# Shaping a minibinder against a MazF family protein

The target is a MazF family transcriptional regulator from Pseudonocardiales: MRRGEVWRYRSVIEREGRSPLRLILSADSLIASSSVPTVYGAHFADTDPQSLVAVRVGEFGWANLVEIDRPLRSRLIERVGEATTVEMEQIDNALRATFEL

The starting design is a helical minibinder of 79 residues: MLREIARDPELLEAFLRALREELRRARRSPEFERIFEEFKELLFELNRLAPPENRHIVLGAYVEFLRERRRARARRAAQ

The predicted pose of the binder on its target:
Amino acid sequence: MRRGEVWRYRSVIEREGRSPLRLILSADSLIASSSVPTVYGAHFADTDPQSLVAVRVGEFGWANLVEIDRPLRSRLIERVGEATTVEMEQIDNALRATFEL
Amino acid sequence: MLREIARDPELLEAFLRALREELRRARRSPEFERIFEEFKELLFELNRLAPPENRHIVLGAYVEFLRERRRARARRAAQ
Repeated sequence: MRRGEVWRYRSVIEREGRSPLRLILSADSLIASSSVPTVYGAHFADTDPQSLVAVRVGEFGWANLVEIDRPLRSRLIERVGEATTVEMEQIDNALRATFEL
Repeated sequence: MLREIARDPELLEAFLRALREELRRARRSPEFERIFEEFKELLFELNRLAPPENRHIVLGAYVEFLRERRRARARRAAQ
């Protein structure tokens, strides 16, 4: 697991119409730390949220930086792909915008 | 007029660059925060009007607006 990978998340409660995908946002050094059972992830939307901080990532949909969560590592069950370098540059900008940094 | 700007990526870049330069010139102004909020509203309106392929231009500009605000606040704190 590395920052920028797209993983399938198995939620405790299934929600219809919600993408099961998460874009991994945690720094690789934090991902490598065994002391924390979670990582930061962004939800995907299947349709354009029309948000300044929603970034299209390949064919996975829109990573929506308004919707960040902390999935358990044990529930991230399958790596399905990764964002490109260009896409991750836009994700970084969207994070800065989301937190006004 | 804003819709035309939002749809043309070169015009959008030029317009947002002009707003950023105005923020830079206003860095020492006591009105900086008010001007910033007005330009932020313009930027978000441009985002609503922009086709999806132009969104990254608006996003990049907003990051630069935030950088100008950080610089203005740092200057004020030093005085």

The site on the target has two parts. One is a loop bearing Asp48, Gln50, Ser51 and Leu52, which leads into a strand at Ala54. The other is a helix displaying Gln90, Asn93, Ala94, Arg96 and Ala97, followed by Glu100 and Leu101. The binder meets both with its fourth helix, assisted by its third.

All structures and outcomes here are computed, with each effect judged by comparing predicted interfaces rather than by measurement. Every mutant is made from, and compared with, the working design, meaning the best one so far.

## 1. R70L

Binder Arg70, in the fourth helix, hydrogen-bonds to the backbone of target Leu101. Following R70L, the target is predicted to be bound less well than by the working design.

Leucine cannot make that bond and only grazes Leu101. Binder Lys40 also loses its salt bridge to target Glu100, binder Tyr62 loses its hydrogen bond to the same residue, and binder Arg67 approaches the like-charged target Arg96. Removing a positive charge near Glu100 may unsettle this end of the interface.

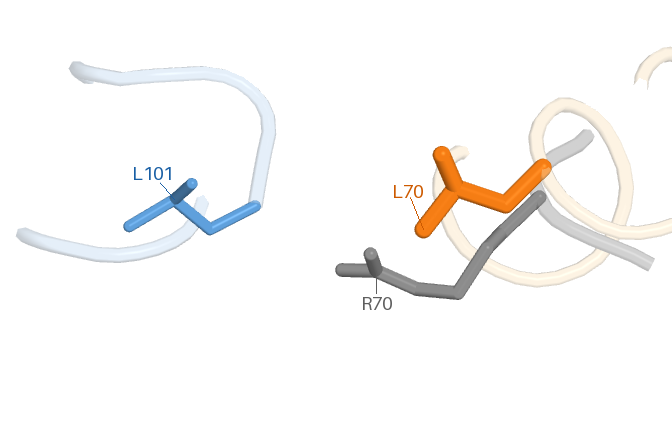
R70L beside target Leu101, with the old side chain gray, the new one orange and target residues blue, as in all the close-ups. Only one of the repeated predictions is pictured each time, with dashes for its possible hydrogen bonds; the text goes by what most predictions agree on, which may be fewer bonds.

## 2. K40R + V63M + R69N

Binder Lys40 (third helix) and Arg69 (fourth) both form salt bridges with target Glu100, while binder Val63 rests against target Asn93 and Arg96. The prediction places this mutant far below the working design.

No reliable complex emerges. Asparagine removes a charge and methionine may crowd the target helix, but the three effects cannot be separated.

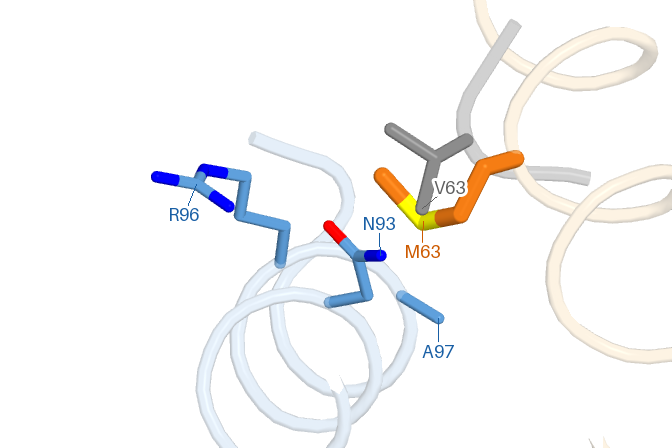
V63M with target Asn93, Arg96 and Ala97.

## 3. N47Y + R69A

Binder Asn47, in the third helix, lies against target Leu52, and binder Arg69 pairs with target Glu100. With N47Y + R69A in place, the modelled target is engaged less well than by the working design.

Tyr47 covers target Gln50, Ser51 and Leu52 and hydrogen-bonds to the Ser51 backbone. Ala69, however, makes no lasting contact, and binder Lys40 and Tyr62 lose their bonds to Glu100. The losses there plausibly outweigh the added loop contacts.

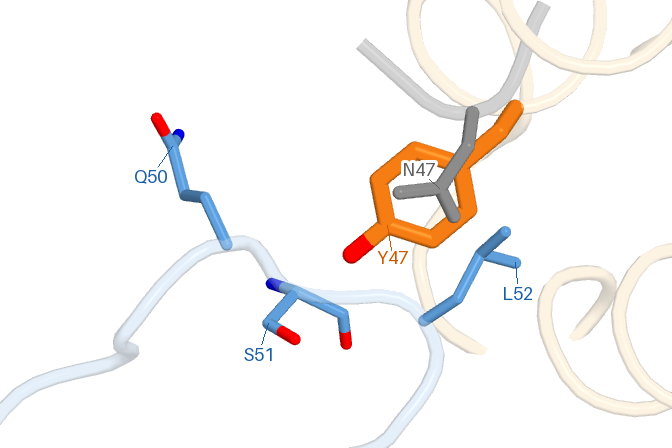
N47Y with target Gln50, Ser51 and Leu52.

## 4. V63F + L66V

In the fourth helix, binder Val63 touches target Asn93 and Arg96, and Leu66 leans on target Glu100. The computed effect of V63F + L66V on binding is severely detrimental.

The model finds no convincing placement for the binder. The ring may be too bulky between the helices, or valine too short to reach Glu100.

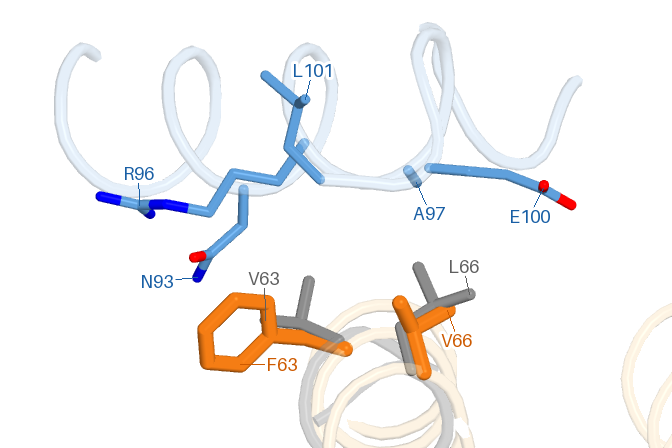
V63F + L66V with target Asn93, Arg96, Ala97, Glu100 and Leu101.

## 5. V58I

Binder Val58, in the fourth helix, is one of several side chains around target Leu52. Relative to the working design, V58I is predicted to bind better.

Ile58 keeps that contact, and binder Arg55 gains a hydrogen bond to the backbone of target Ala54. One extra carbon probably fits the hydrophobic leucine more snugly. This mutant becomes the working design.

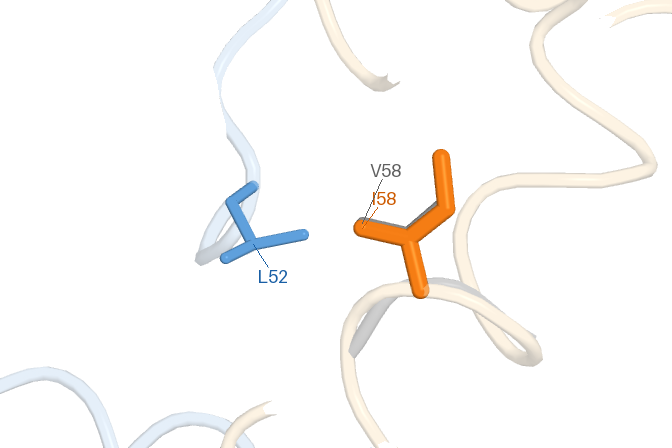
V58I beside target Leu52.

## 6. F44E + H56N + R69I

Binder Phe44, in the third helix, covers target Leu52; binder His56 touches target Gln90; and binder Arg69 pairs with target Glu100. Due to these substitutions, the predicted interaction is badly undermined.

Glu44 and Asn56 keep their partners, but Ile69 has none. Binder Lys40 loses Glu100, and binder Arg55 loses target Leu52 and Ala54. Setting a carboxylate against a leucine and removing a salt bridge are both likely costs.

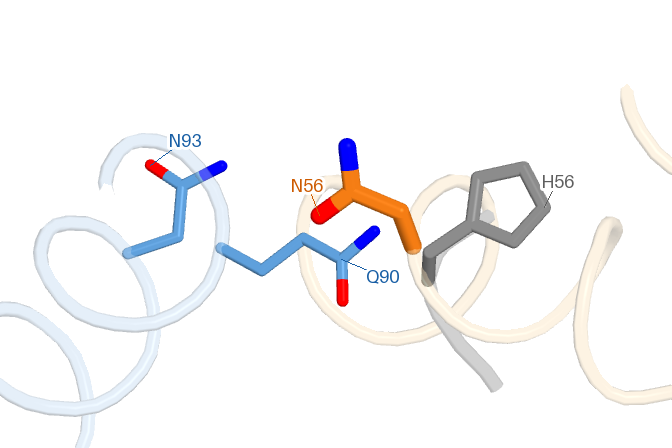
H56N with target Gln90 and Asn93.

## 7. H56Q + Y62F

Binder His56 touches target Gln90. Farther along the fourth helix, Tyr62 contacts target Leu52 and Ala97 and hydrogen-bonds to Glu100. Following H56Q + Y62F, the target is expected to be bound better than by the working design.

Gln56 stays on Gln90, while Phe62, lacking the hydroxyl, lies against Ala97 and Glu100. Binder Leu66 now reaches target Leu101, and binder Arg69 adds a hydrogen bond to the Glu100 backbone. The helix may be seated more closely, though neither substitution can be credited alone. Both are carried forward.

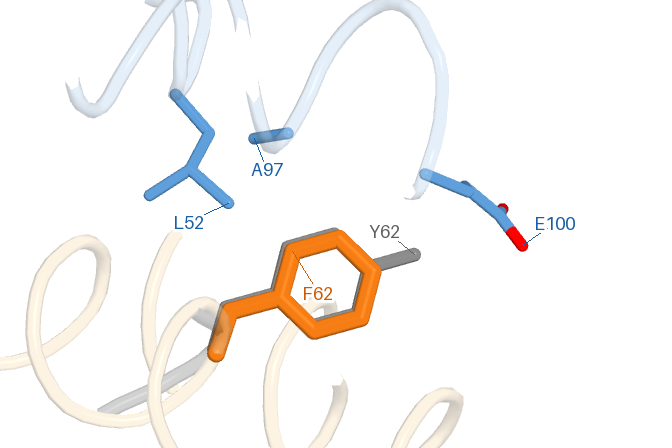
Y62F with target Leu52, Ala97 and Glu100.

## 8. R55Y

Binder Arg55, early in the fourth helix, forms a salt bridge with target Asp48, hydrogen-bonds to the Ser51 and Ala54 backbones, and lies along Leu52. The model ranks R55Y far below the working design.

It yields no trustworthy complex. Tyrosine offers neither arginine's charge nor its several hydrogen-bond donors, so the binder probably loses its hold on the loop.

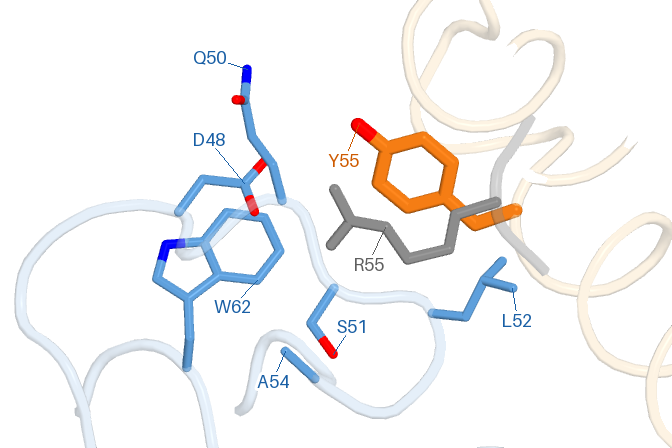
R55Y with target Asp48, Gln50, Ser51, Leu52, Ala54 and Trp62.

## 9. L66H + R69H

Binder Leu66 rests on target Glu100 and Leu101, and binder Arg69 holds both the side chain and backbone of Glu100. With L66H + R69H in place, predicted engagement is far poorer than for the working design.

His66 touches and hydrogen-bonds to Glu100, but His69 makes no stable contact. Binder Lys40 and Phe62 lose Glu100, and binder Phe44 leaves target Leu52. Short and mostly uncharged, histidine seems a poor stand-in for arginine.

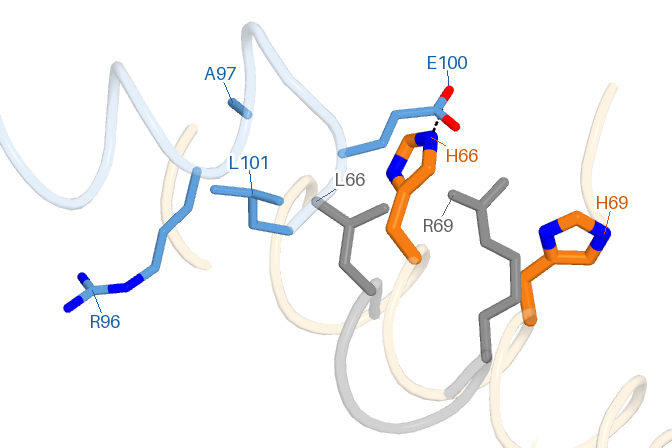
L66H + R69H with target Arg96, Ala97, Glu100 and Leu101.

## 10. V63T + R69G

Binder Val63 sits against target Asn93 and Arg96, and binder Arg69 grips target Glu100. The modelled effect of V63T + R69G on binding is strongly unfavorable.

Thr63 retains only Asn93, Gly69 has no partner, and binder Phe62 slips off Glu100. Besides deleting a salt bridge, glycine may loosen the helix, although threonine could share the blame.

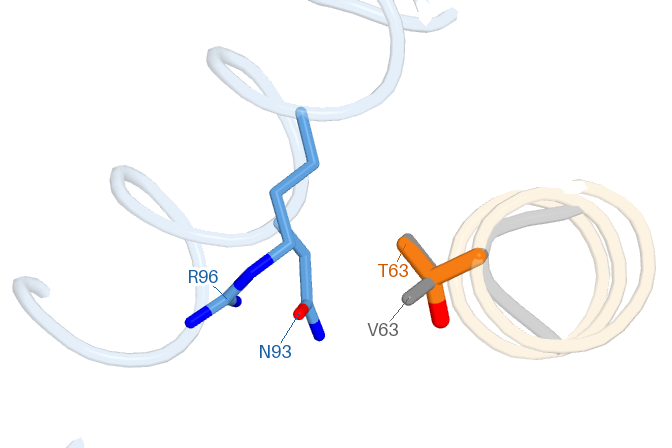
V63T with target Asn93 and Arg96.

## 11. F44I + I58V + L59F

Binder Phe44, Ile58 and Leu59 all surround target Leu52, and Leu59 also meets target Asn93 and Ala94. Relative to the working design, this mutant is predicted to bind far worse.

No dependable binding arrangement is found. I58V reverses an earlier gain, and the other substitutions reshape the same cluster. All three residues remain hydrophobic, which suggests that shape matters too.

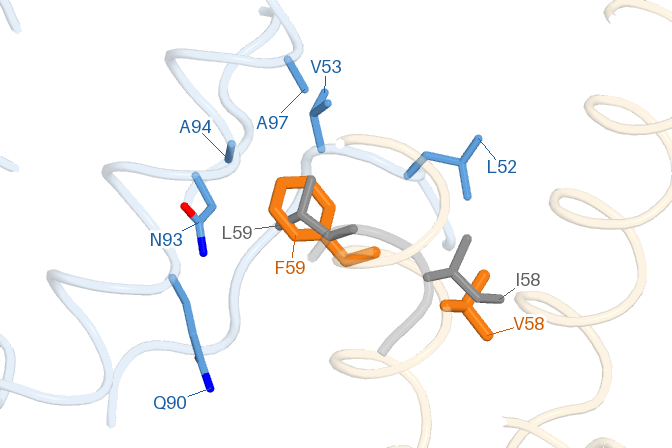
L59F + I58V with target Leu52, Val53, Gln90, Asn93, Ala94 and Ala97.

## 12. Q56E + R69H

Binder Gln56 touches target Gln90, and binder Arg69 bonds to target Glu100. Due to Q56E + R69H, the computed interaction is greatly weakened.

The binder's position becomes too uncertain to assign contacts. Both substitutions make it less positive, which may suit this site's acidic residues poorly, but Glu56 is not tested alone.

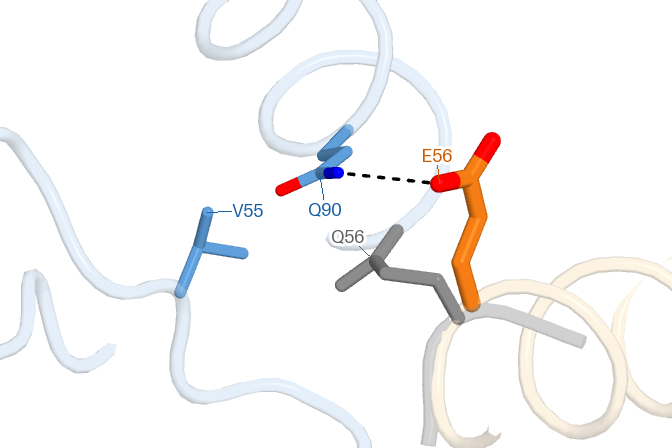
Q56E with target Val55 and Gln90.

## 13. A61G

Binder Ala61 lies in the fourth helix without a consistent target contact. Following A61G, the target is predicted to be bound about as well as by the working design.

Gly61 has no partner either, so the methyl group appears dispensable for the interface. The working design keeps alanine.

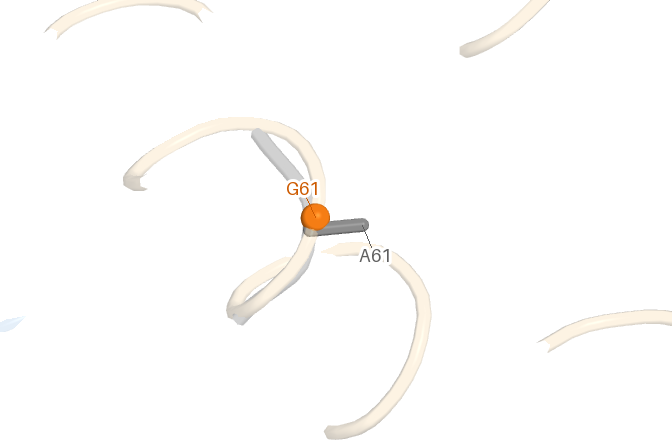
A61G, with no target residue near enough to draw.

## 14. R67E

Binder Arg67, also in the fourth helix, has no persistent target contact. The calculation places R67E roughly level with the working design.

One might expect glutamate to pair with target Arg96, but no such contact forms, which probably explains why reversing the charge matters so little. Arg67 stays.

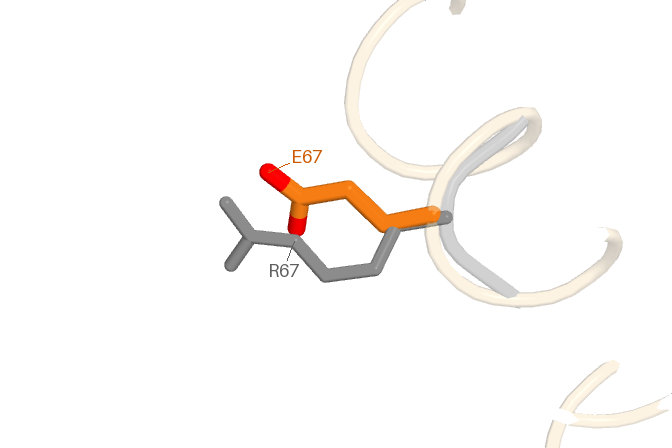
R67E, with no target residue within drawing range.

## 15. P9I + R20E + L43I

Binder Pro9 and Arg20 lie in the second helix and Leu43 in the third, none in regular contact with the target. With these substitutions in place, the target is predicted to be engaged better than by the working design.

Ile43 just brushes target Leu52, while Ile9 and Glu20 remain outside the interface. The contacts do not explain the gain; an effect on the binder's own fold is possible. All three are carried forward.

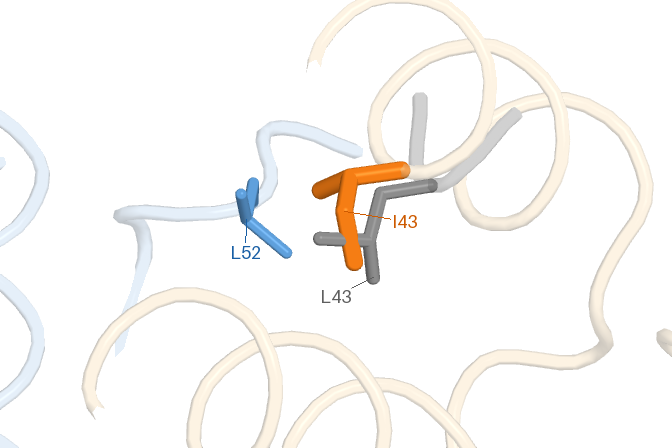
L43I beside target Leu52.

## 16. R70K

Binder Arg70 lies against target Leu101 and hydrogen-bonds to its backbone. The predicted effect of R70K on binding is about neutral.

Lys70 hardly touches Leu101. Leucine lost that contact too and fared worse, albeit in an earlier design, so positive charge may matter more here than the hydrogen bond. Arg70 is retained.

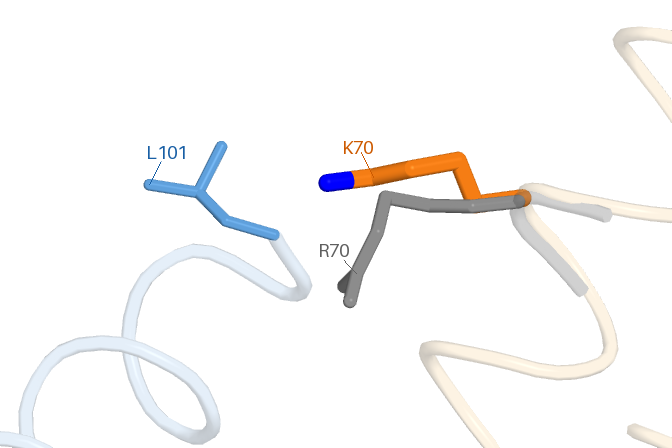
R70K beside target Leu101.

## The resulting design

The best design overall is mutant 15: MLREIARDIELLEAFLRALEEELRRARRSPEFERIFEEFKELIFELNRLAPPENRQIILGAFVEFLRERRRARARRAAQ

It carries P9I + R20E + L43I + H56Q + V58I + Y62F. Its interface is modelled with confidence, and it is predicted to bind far better than the starting design.

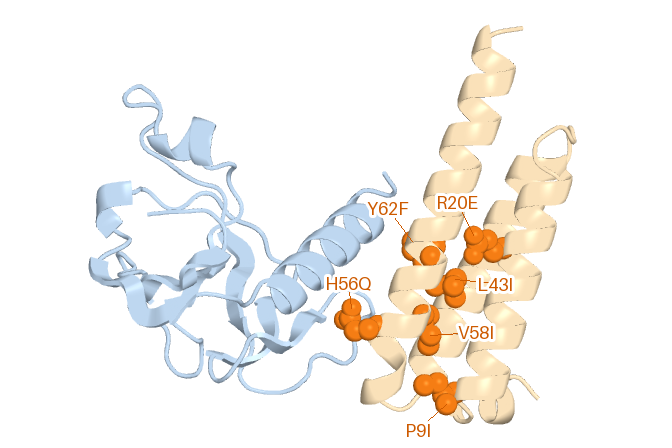
The final complex, with the target pale blue, the binder pale orange and side chains that differ from the start shown as orange spheres.

## What the target wants

At the target's loop, the predictions favor arginine at binder position 55, pairing with Asp48 and bonding to the backbone. Around target Leu52 they favor a fitted, mostly hydrophobic cluster of binder Phe44, Asn47, Ile58 and Leu59, with isoleucine preferred over valine at 58.

Along the target's helix, the favored binder residues are Gln56 against Gln90, a compact Val63 against Asn93 and Arg96, and nonpolar Phe62 and Leu66 spanning Ala97 to Leu101. Gln56 and Phe62 are supported only as a pair.

Around target Glu100 and Leu101, the predictions favor positive charge: binder Lys40, Arg69, and arginine or lysine at 70. Every mutant that replaces Arg69 fares worse, although each also carries other substitutions.

The predictions argue against tyrosine at 55, leucine at 70 and, less directly, stripping charge from 69, adding bulk at 63 or reshaping the Leu52 cluster wholesale. Binder positions 61 and 67 tolerate the substitutions tried.